# Tuning a nanobody against an archaeal TRASH domain

A binding site built from short strands and loops poses a mixed chemical problem. Its hydrophobic side chains favor burial, but they lie beside backbone groups and charged residues that need hydrogen-bond partners once water is displaced. The target here, a TRASH domain-containing protein from a Desulfurococcaceae archaeon, presented such a site to a nanobody. All structures and binding effects described here were computed, and none was measured.

Target sequence: MGEKLVCIVCGRKFSVGQGVIINLGRNTYSFHSKACALKFVKKVLESLEPSELEKVADKVVDEYSNILKEKAERTTKKIA

Starting nanobody: QVQLVESGGGLVQPGRSLRLSCAASGYTYPFQYMAWYRQAPGKQRELVASIYLFGVTNYADSVKGRFTISRDNGKNTVYLQMNSLKPEDTAVYYCNVNIGRYWGQGTQVTVSS

Computed backbone of the complex, before any changes:
Amino acid sequence: MGEKLVCIVCGRKFSVGQGVIINLGRNTYSFHSKACALKFVKKVLESLEPSELEKVADKVVDEYSNILKEKAERTTKKIA
Amino acid sequence: QVQLVESGGGLVQPGRSLRLSCAASGYTYPFQYMAWYRQAPGKQRELVASIYLFGVTNYADSVKGRFTISRDNGKNTVYLQMNSLKPEDTAVYYCNVNIGRYWGQGTQVTVSS
């Protein structure tokens, strides 16, 4: 499929499969690079209420912390 | 929750025109990407035309100069004006929104003498 997508941050065209596609709610956004995608995401986050953003970030950190603790426990068991 | 309803397909003679419409519901802000795909029997589904909210369009080489994609953001509706139709344009035409995320059920276009 030779479809060209367009980066919504910089306007650069790119082939499907080479860039980044992000679904936010019921809309979908395309970016030619990770840098443009990150720029967009940072700008969206900057427009949210800081205290609510903080709560969500803390929850996400807790989720990854649990994953990392489980990995460490499996590695310790495997060494024994 | 997002629903797409296509219309405007039919049987036409070569050289004639059809206009397809696809109304999207379930979201009031305009979709970033709207497109038409088609699939003929025994062939893979292929992009016909796409249009971004900010106006950039893309067309398959086989339809350039004959087909025009447009959109009405107030109605969240995408159109395909198909001029100078050829038998090889015969296919089921599908509305697509958000880069493969939402699909209509399709509308048949048949170009035959």
């Amino acid at each position: 499929m030779g479809e060209k997508l367009v980066c919504i941050v910089c306007g650069r065209k790119f082939s499907v499969g080479q860039g980044v596609i992000i679904n936010l709610g019921r809309n979908t956004y395309s970016f030619h690079s990770k840098a443009c995608a990150l720029k967009f995401v940072k700008k969206v986050l900057e427009s949210l209420e800081p205290s609510e953003l903080e709560k969500v970030a803390d929850k996400v950190v807790d989720e990854y912390s649990n994953i990392l603790k489980e990995k460490a426990e499996r590695t310790t068991k495997k060494i024994a | 929750q997002v629903q797409l309803v296509e219309s405007g397909g039919g049987l036409v003679q070569p050289g004639r025109s059809l206009r397809l419409s696809c109304a999207a519901s379930g979201y009031t802000y305009p979709f970033q990407y709207m497109a038409w795909y088609r699939q003929a029997p025994g062939k893979q589904r292929e992009l016909v035309a796409s249009i971004y909210l900010f106006g950039v369009t893309n067309y398959a080489d086989s339809v350039k100069g004959r087909f025009t994609i447009s959109r009405d953001n107030g109605k969240n509706t995408v159109y395909l004006q198909m001029n100078s139709l050829k038998p090889e344009d015969t296919a089921v035409y599908y509305c697509n929104v958000n880069i493969g995320r939402y699909w209509g059920q399709g509308t048949q276009v048949t170009v035959s003498s």

Residues are numbered sequentially along each chain, without an antibody numbering scheme. Target residues are always labelled as such, and all others belong to the nanobody.

In the starting model, CDR1 lay against target R26, N27 and Y29, with Y33 reaching target E3 and L5. CDR2 covered target V6 and I8 and formed hydrogen bonds to target K4, V6 and S30. CDR3 met target L5 and the stretch from target N23 to T28, while framework residues Y37 and L47 touched the target's N terminus. Each variant was built from, and compared with, the parent sequence, meaning the best design at that point.

1. Combining F31H in CDR1 with I99S in CDR3 gave a far poorer predicted binder. F31 had only grazed target R26 and N27, whereas I99 had rested on target L5. The variant could not be placed reliably on the target. Serine may have been too small and polar to cover the leucine, although the two changes could not be judged separately.

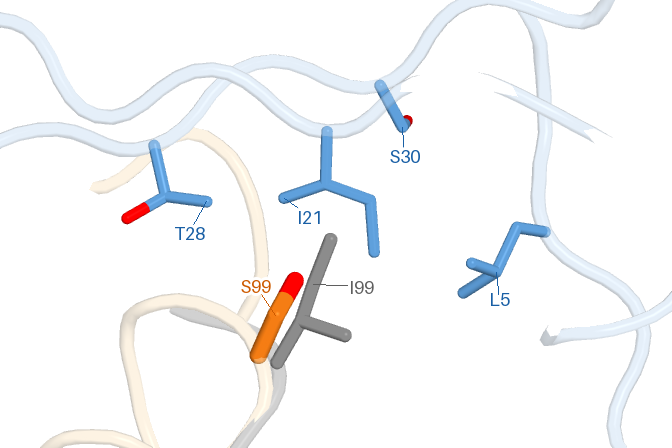
I99S is shown on the parent's pose near target L5, I21, T28 and S30, with the old side chain gray, the new one orange and target residues blue. These views use one predicted model apiece and draw its polar contacts as dashes; the description keeps to bonds found in a majority of the models.

2. With F31D alone, predicted binding was about the same, and the parent sequence was retained. The aspartate made no consistent contact. Nearby, P30 and Q32 lost their backbone hydrogen bonds to target N27, while the nanobody's Y29 gained packing against target N27 and Y29 and a bond to the backbone of target T28. These shifts within CDR1 may have offset one another.

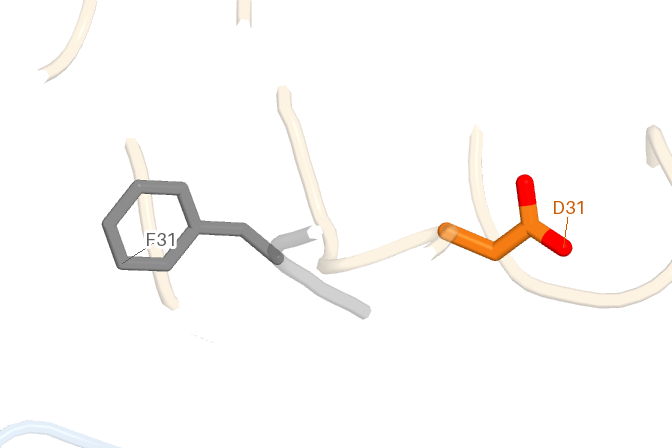
F31D is shown with the parent laid onto the variant's pose and no target residue near enough to draw.

3. Y52R, in CDR2, made the nanobody a much poorer predicted binder. The tyrosine had served both sides of the site's chemistry, covering target V6 and I8 while hydrogen bonding to the backbone of target V6 and to target S30. No dependable complex emerged with arginine, perhaps because a long, charged side chain was costly to bury beside those hydrophobic residues.

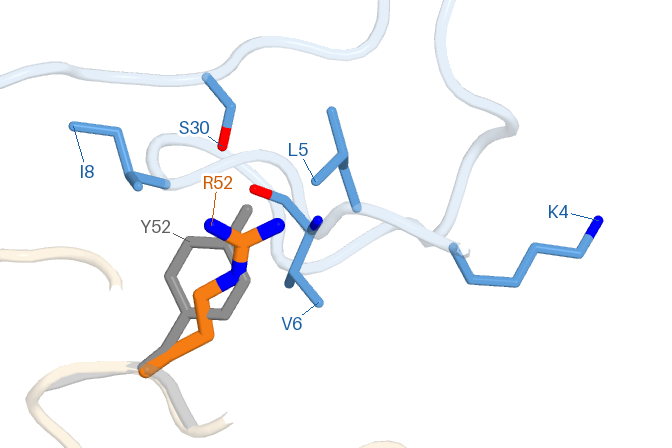
Y52R is overlaid on the parent's pose beside target K4, L5, V6, I8 and S30.

4. The CDR3 change N98G produced a better predicted binder and became part of the parent sequence. Asparagine had bonded to the backbone of target R26 and leaned on target N27 and T28, whereas glycine merely brushed target T28. Lost contacts do not explain a gain. Possibly glycine, which has no side chain and allows unusual backbone angles, relieved crowding or strain in the loop.

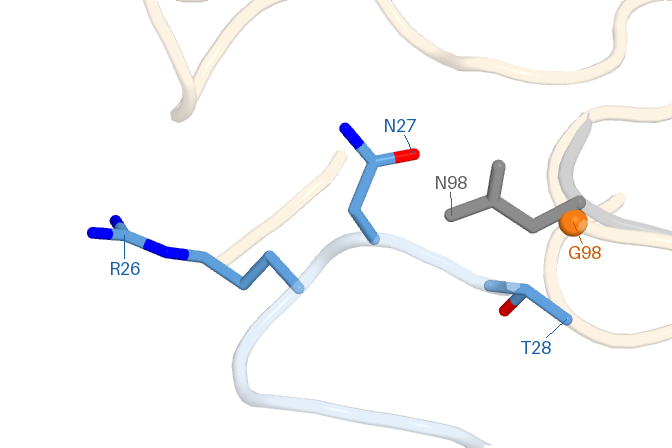
N98G is shown with target R26, N27 and T28.

5. At the adjacent CDR3 position, I99E yielded a far poorer predicted binder. In the new parent sequence, isoleucine sat against target L5, I21 and T28, but the glutamate variant had no trustworthy binding mode. That largely nonpolar patch probably offered a carboxylate little in return for shedding its water.

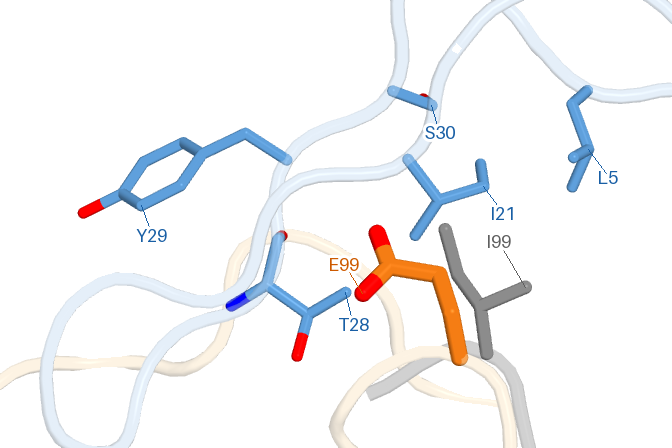
I99E is overlaid on the parent's pose among target L5, I21, T28, Y29 and S30.

6. A variant carrying Y29H in CDR1 and Y102N in CDR3 was a much poorer predicted binder, and its position on the target was uncertain. Both tyrosines had been peripheral, with Y29 skimming target N27 and Y102 skimming target G25 and R26. Such light contacts do not account for the loss, though either ring might have helped to shape its loop.

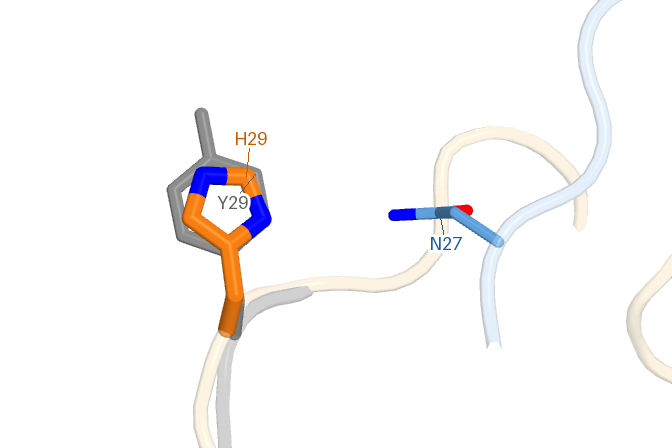
Y29H is shown beside target N27.

7. T57E, in CDR2, left predicted binding essentially unchanged and was not carried forward. Threonine and glutamate alike made only marginal contact with target K13. Opposite charges can attract, but this pair seemed too loosely associated to matter.

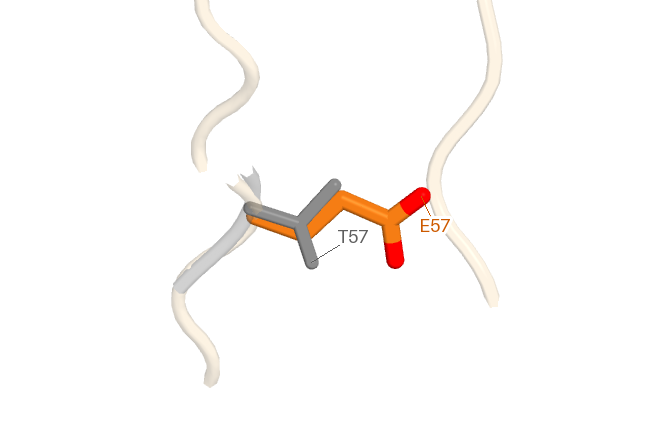
T57E is shown with no target residue near enough to draw.

8. Pairing N58E in CDR2 with R101Y in CDR3 resulted in a far poorer predicted binder with no reliable placement. By this stage N58 only grazed target E3 and K4. R101, however, lay against target N23 and R26 and hydrogen bonded to target T28 and the backbone of target G25 and N27. Tyrosine cannot match arginine's spread of hydrogen-bond donors, making R101Y the likelier cause, although it was not tested alone.

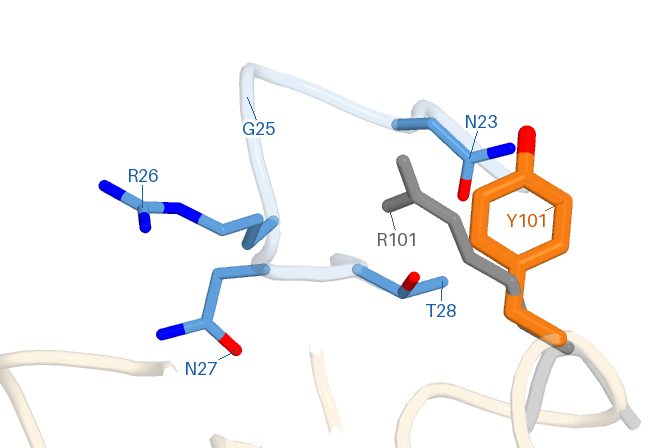
R101Y is overlaid on the parent's pose with target N23, G25, R26, N27 and T28.

9. The N58W variant, altered in CDR2, was a better predicted binder and took over as the parent sequence. Where asparagine had hardly reached the target, tryptophan settled against target K4, as did framework L47. Y33 and Y37 lost their hydrogen bonds to target E3, and Y33 left target L5. The broad indole ring may have buried enough surface near the target's N terminus to outweigh those losses.

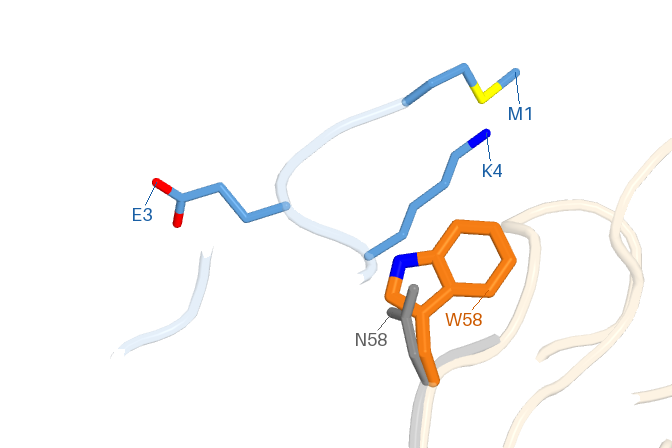
N58W is shown with target M1, E3 and K4.

10. F31H in CDR1 together with G98S in CDR3 gave a much poorer predicted binder. Histidine stayed as peripheral as phenylalanine, while S98 added hydrogen bonds to target R26 and T28. Y27 gained a bond to target N27 and Y102 met target R26, but Y52 lost its packing against target L5, and I99 against target I21. The added polar contacts apparently did not make up for lost hydrophobic ones. A preference for glycine at position 98 would fit, but so would harm from F31H, which was also present in variant 1.

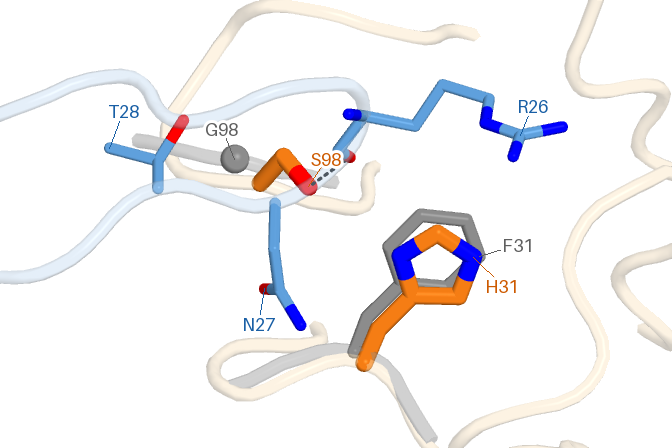
G98S and F31H are shown with target R26, N27 and T28.

11. Two CDR2 changes, S50Y and Y52W, led to a far poorer predicted binder. S50 had scarcely reached target K4, while Y52 had covered target L5, V6 and I8 and bonded to target V6 and S30. No convincing complex was found. Enlarging two nearby side chains may have overfilled the space, though either could have been responsible.

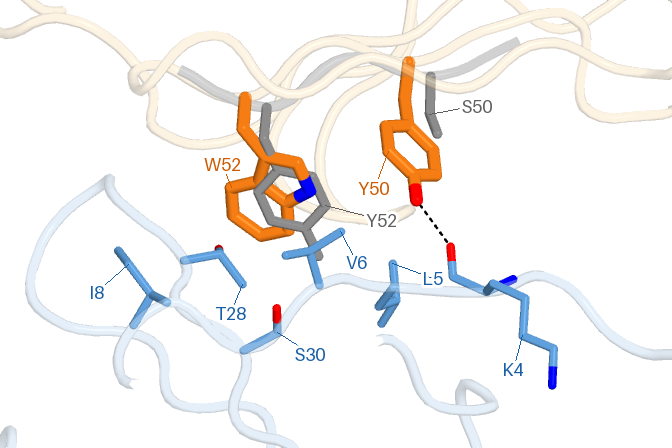
Y52W and S50Y are shown with target K4, L5, V6, I8, T28 and S30.

12. With F54N and W58D, both in CDR2, the nanobody was a poorer predicted binder. F54 had covered target V6 and I8, whereas asparagine found no lasting contact. D58 still lay against target K4 and added a bond to its backbone. Y33 regained target L5 and Y37 regained target E3, while L47 lost target K4. Reduced nonpolar burial was a plausible cause, but it could not be assigned to one change.

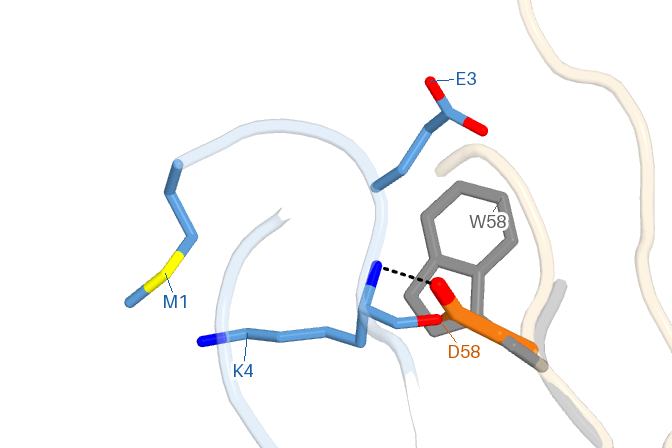
W58D is shown with target M1, E3 and K4.

13. F54D in CDR2 plus R101Q in CDR3 made a far poorer predicted binder, whose placement was unresolved. Aspartate put a charge where phenylalanine had covered target V6 and I8. Glutamine, shorter than arginine and neutral, was unlikely to preserve all the bonds to target G25, N27 and T28. Either change, or both, could have done the damage.

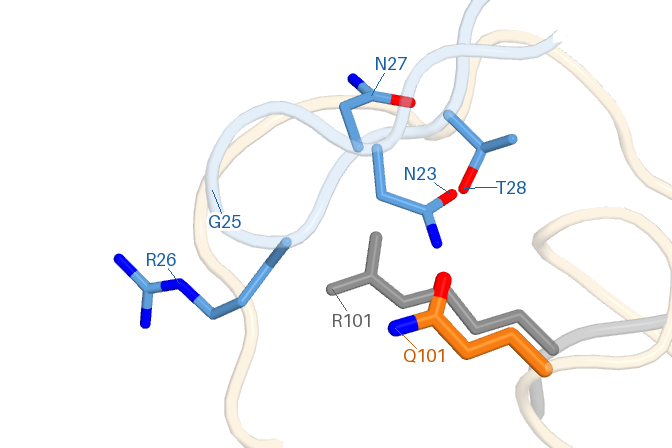
R101Q is overlaid on the parent's pose near target N23, G25, R26, N27 and T28.

14. When F54D was combined with Y102R in CDR3, the result was again a much poorer predicted binder without a dependable binding mode. Y102 had only brushed target R26, so suspicion fell on the charge introduced beside target V6 and I8. Still, both variants that replaced Y102 fared badly, and a role for that tyrosine could not be excluded.

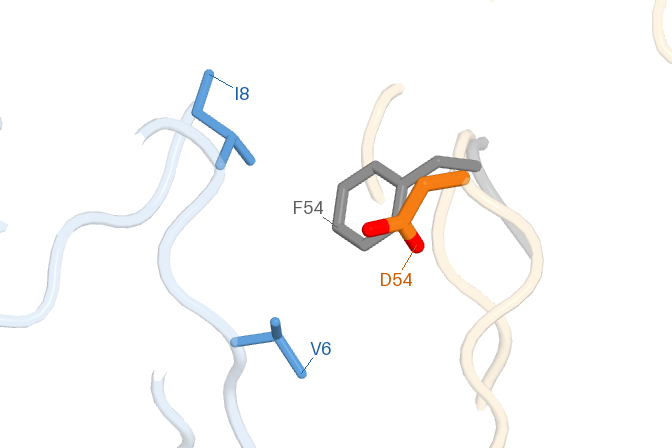
F54D is overlaid on the parent's pose beside target V6 and I8.

15. The single CDR2 change Y52L gave a far poorer predicted binder that could not be positioned with confidence. Leucine is chemically compatible with target L5, V6 and I8, but its side chain cannot form tyrosine's hydrogen bonds to target S30 and the backbone of target V6. Hydrophobicity alone therefore seemed insufficient here.

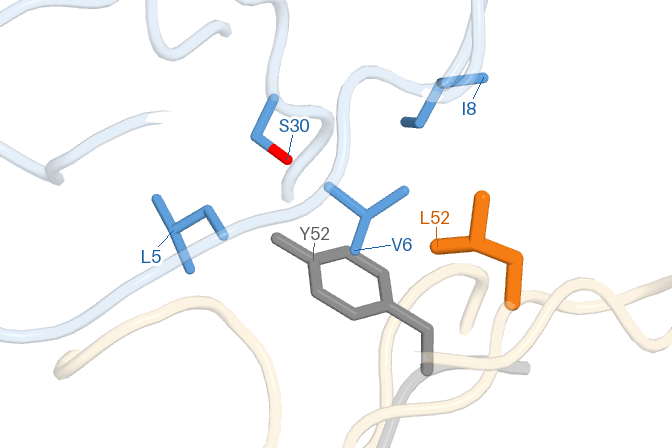
Y52L is shown with target L5, V6, I8 and S30.

16. Y52H, at the same position, was a poorer predicted binder than the parent sequence. Histidine kept the packing against target L5 and V6 and the backbone hydrogen bond, but lost target I8 and S30. Y33 recovered target E3 and L5, while packing disappeared between Q32 and target N27, L47 and target K4, and F54 and target V6. Keeping the backbone bond may have made the loss milder than with leucine.

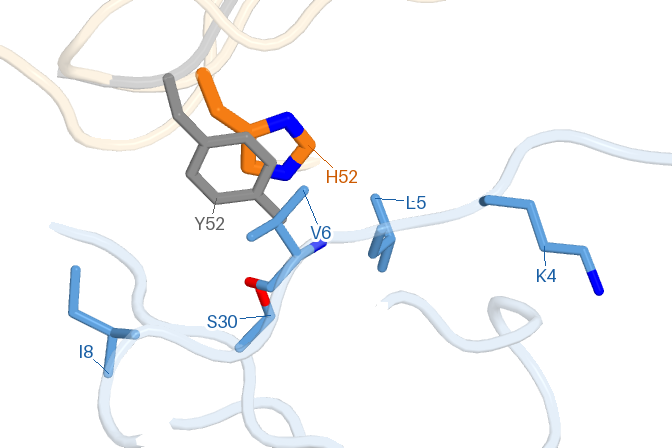
Y52H is shown with target K4, L5, V6, I8 and S30.

17. Together, the CDR2 changes Y52Q and F54I produced a better predicted binder, and both were kept. Q52 lay against target L5 and V6 and preserved the bond to the latter's backbone, while I54 covered target V6. Neither retained target I8, and the bond to target S30 was gone. Q32 gained target T28 and Y33 engaged target E3, whereas L47 lost target K4 and I99 lost target L5. Histidine had made the same contacts as glutamine, so those alone did not explain the gain. The two new side chains may have fitted well together, but neither was tested separately.

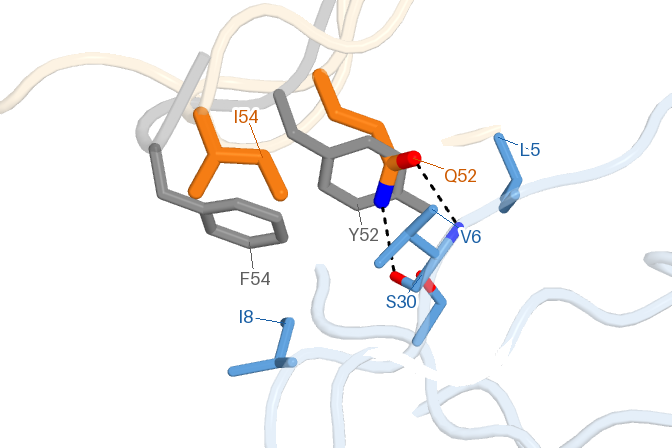
Y52Q and F54I are shown with target L5, V6, I8 and S30.

The best design overall carried Y52Q, F54I, N58W and N98G. It was a far better predicted binder than the starting nanobody, although its interface was modelled with only moderate confidence.

Final nanobody: QVQLVESGGGLVQPGRSLRLSCAASGYTYPFQYMAWYRQAPGKQRELVASIQLIGVTWYADSVKGRFTISRDNGKNTVYLQMNSLKPEDTAVYYCNVGIGRYWGQGTQVTVSS

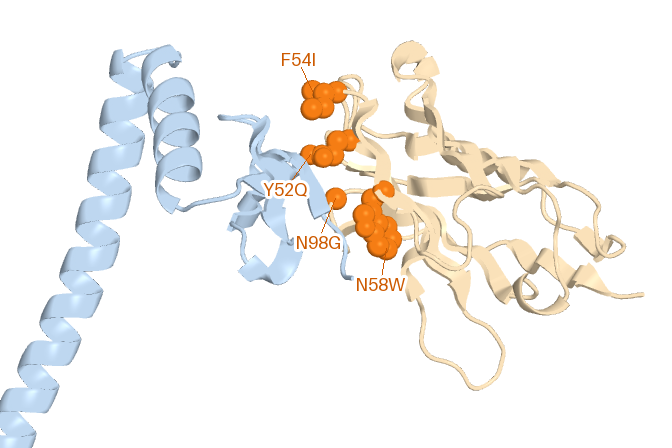
The whole final complex is shown with the target pale blue, the nanobody pale orange and the side chains that differ from the start as orange spheres.

In CDR2, the predictions favored a neutral side chain at position 52 that could both pack against target V6 and hydrogen bond to its backbone. Tyrosine served, as did glutamine alongside I54, while histidine did less well. They also favored tryptophan at position 58, which ended up against target G2 and E3, and, on the evidence of paired changes, a hydrophobic residue at position 54.

In CDR3, the favored arrangement was glycine at position 98, a nonpolar side chain at 99 against target I21 and T28, and arginine at 101 bonding to target G25, N27 and T28, although that arginine was never changed alone. CDR1 completed the modelled interface, with G26, Y27, P30 and Q32 along target R26 to Y29, and Y33 on target E3 and L5.

The predictions argued against arginine or leucine at position 52 and glutamate at 99. Less directly, they disfavored polar residues at 54, extra bulk at 50 and 52 together, histidine at 31, and replacement of R101 or Y102. Additional hydrogen bonds did not by themselves signal a better predicted binder.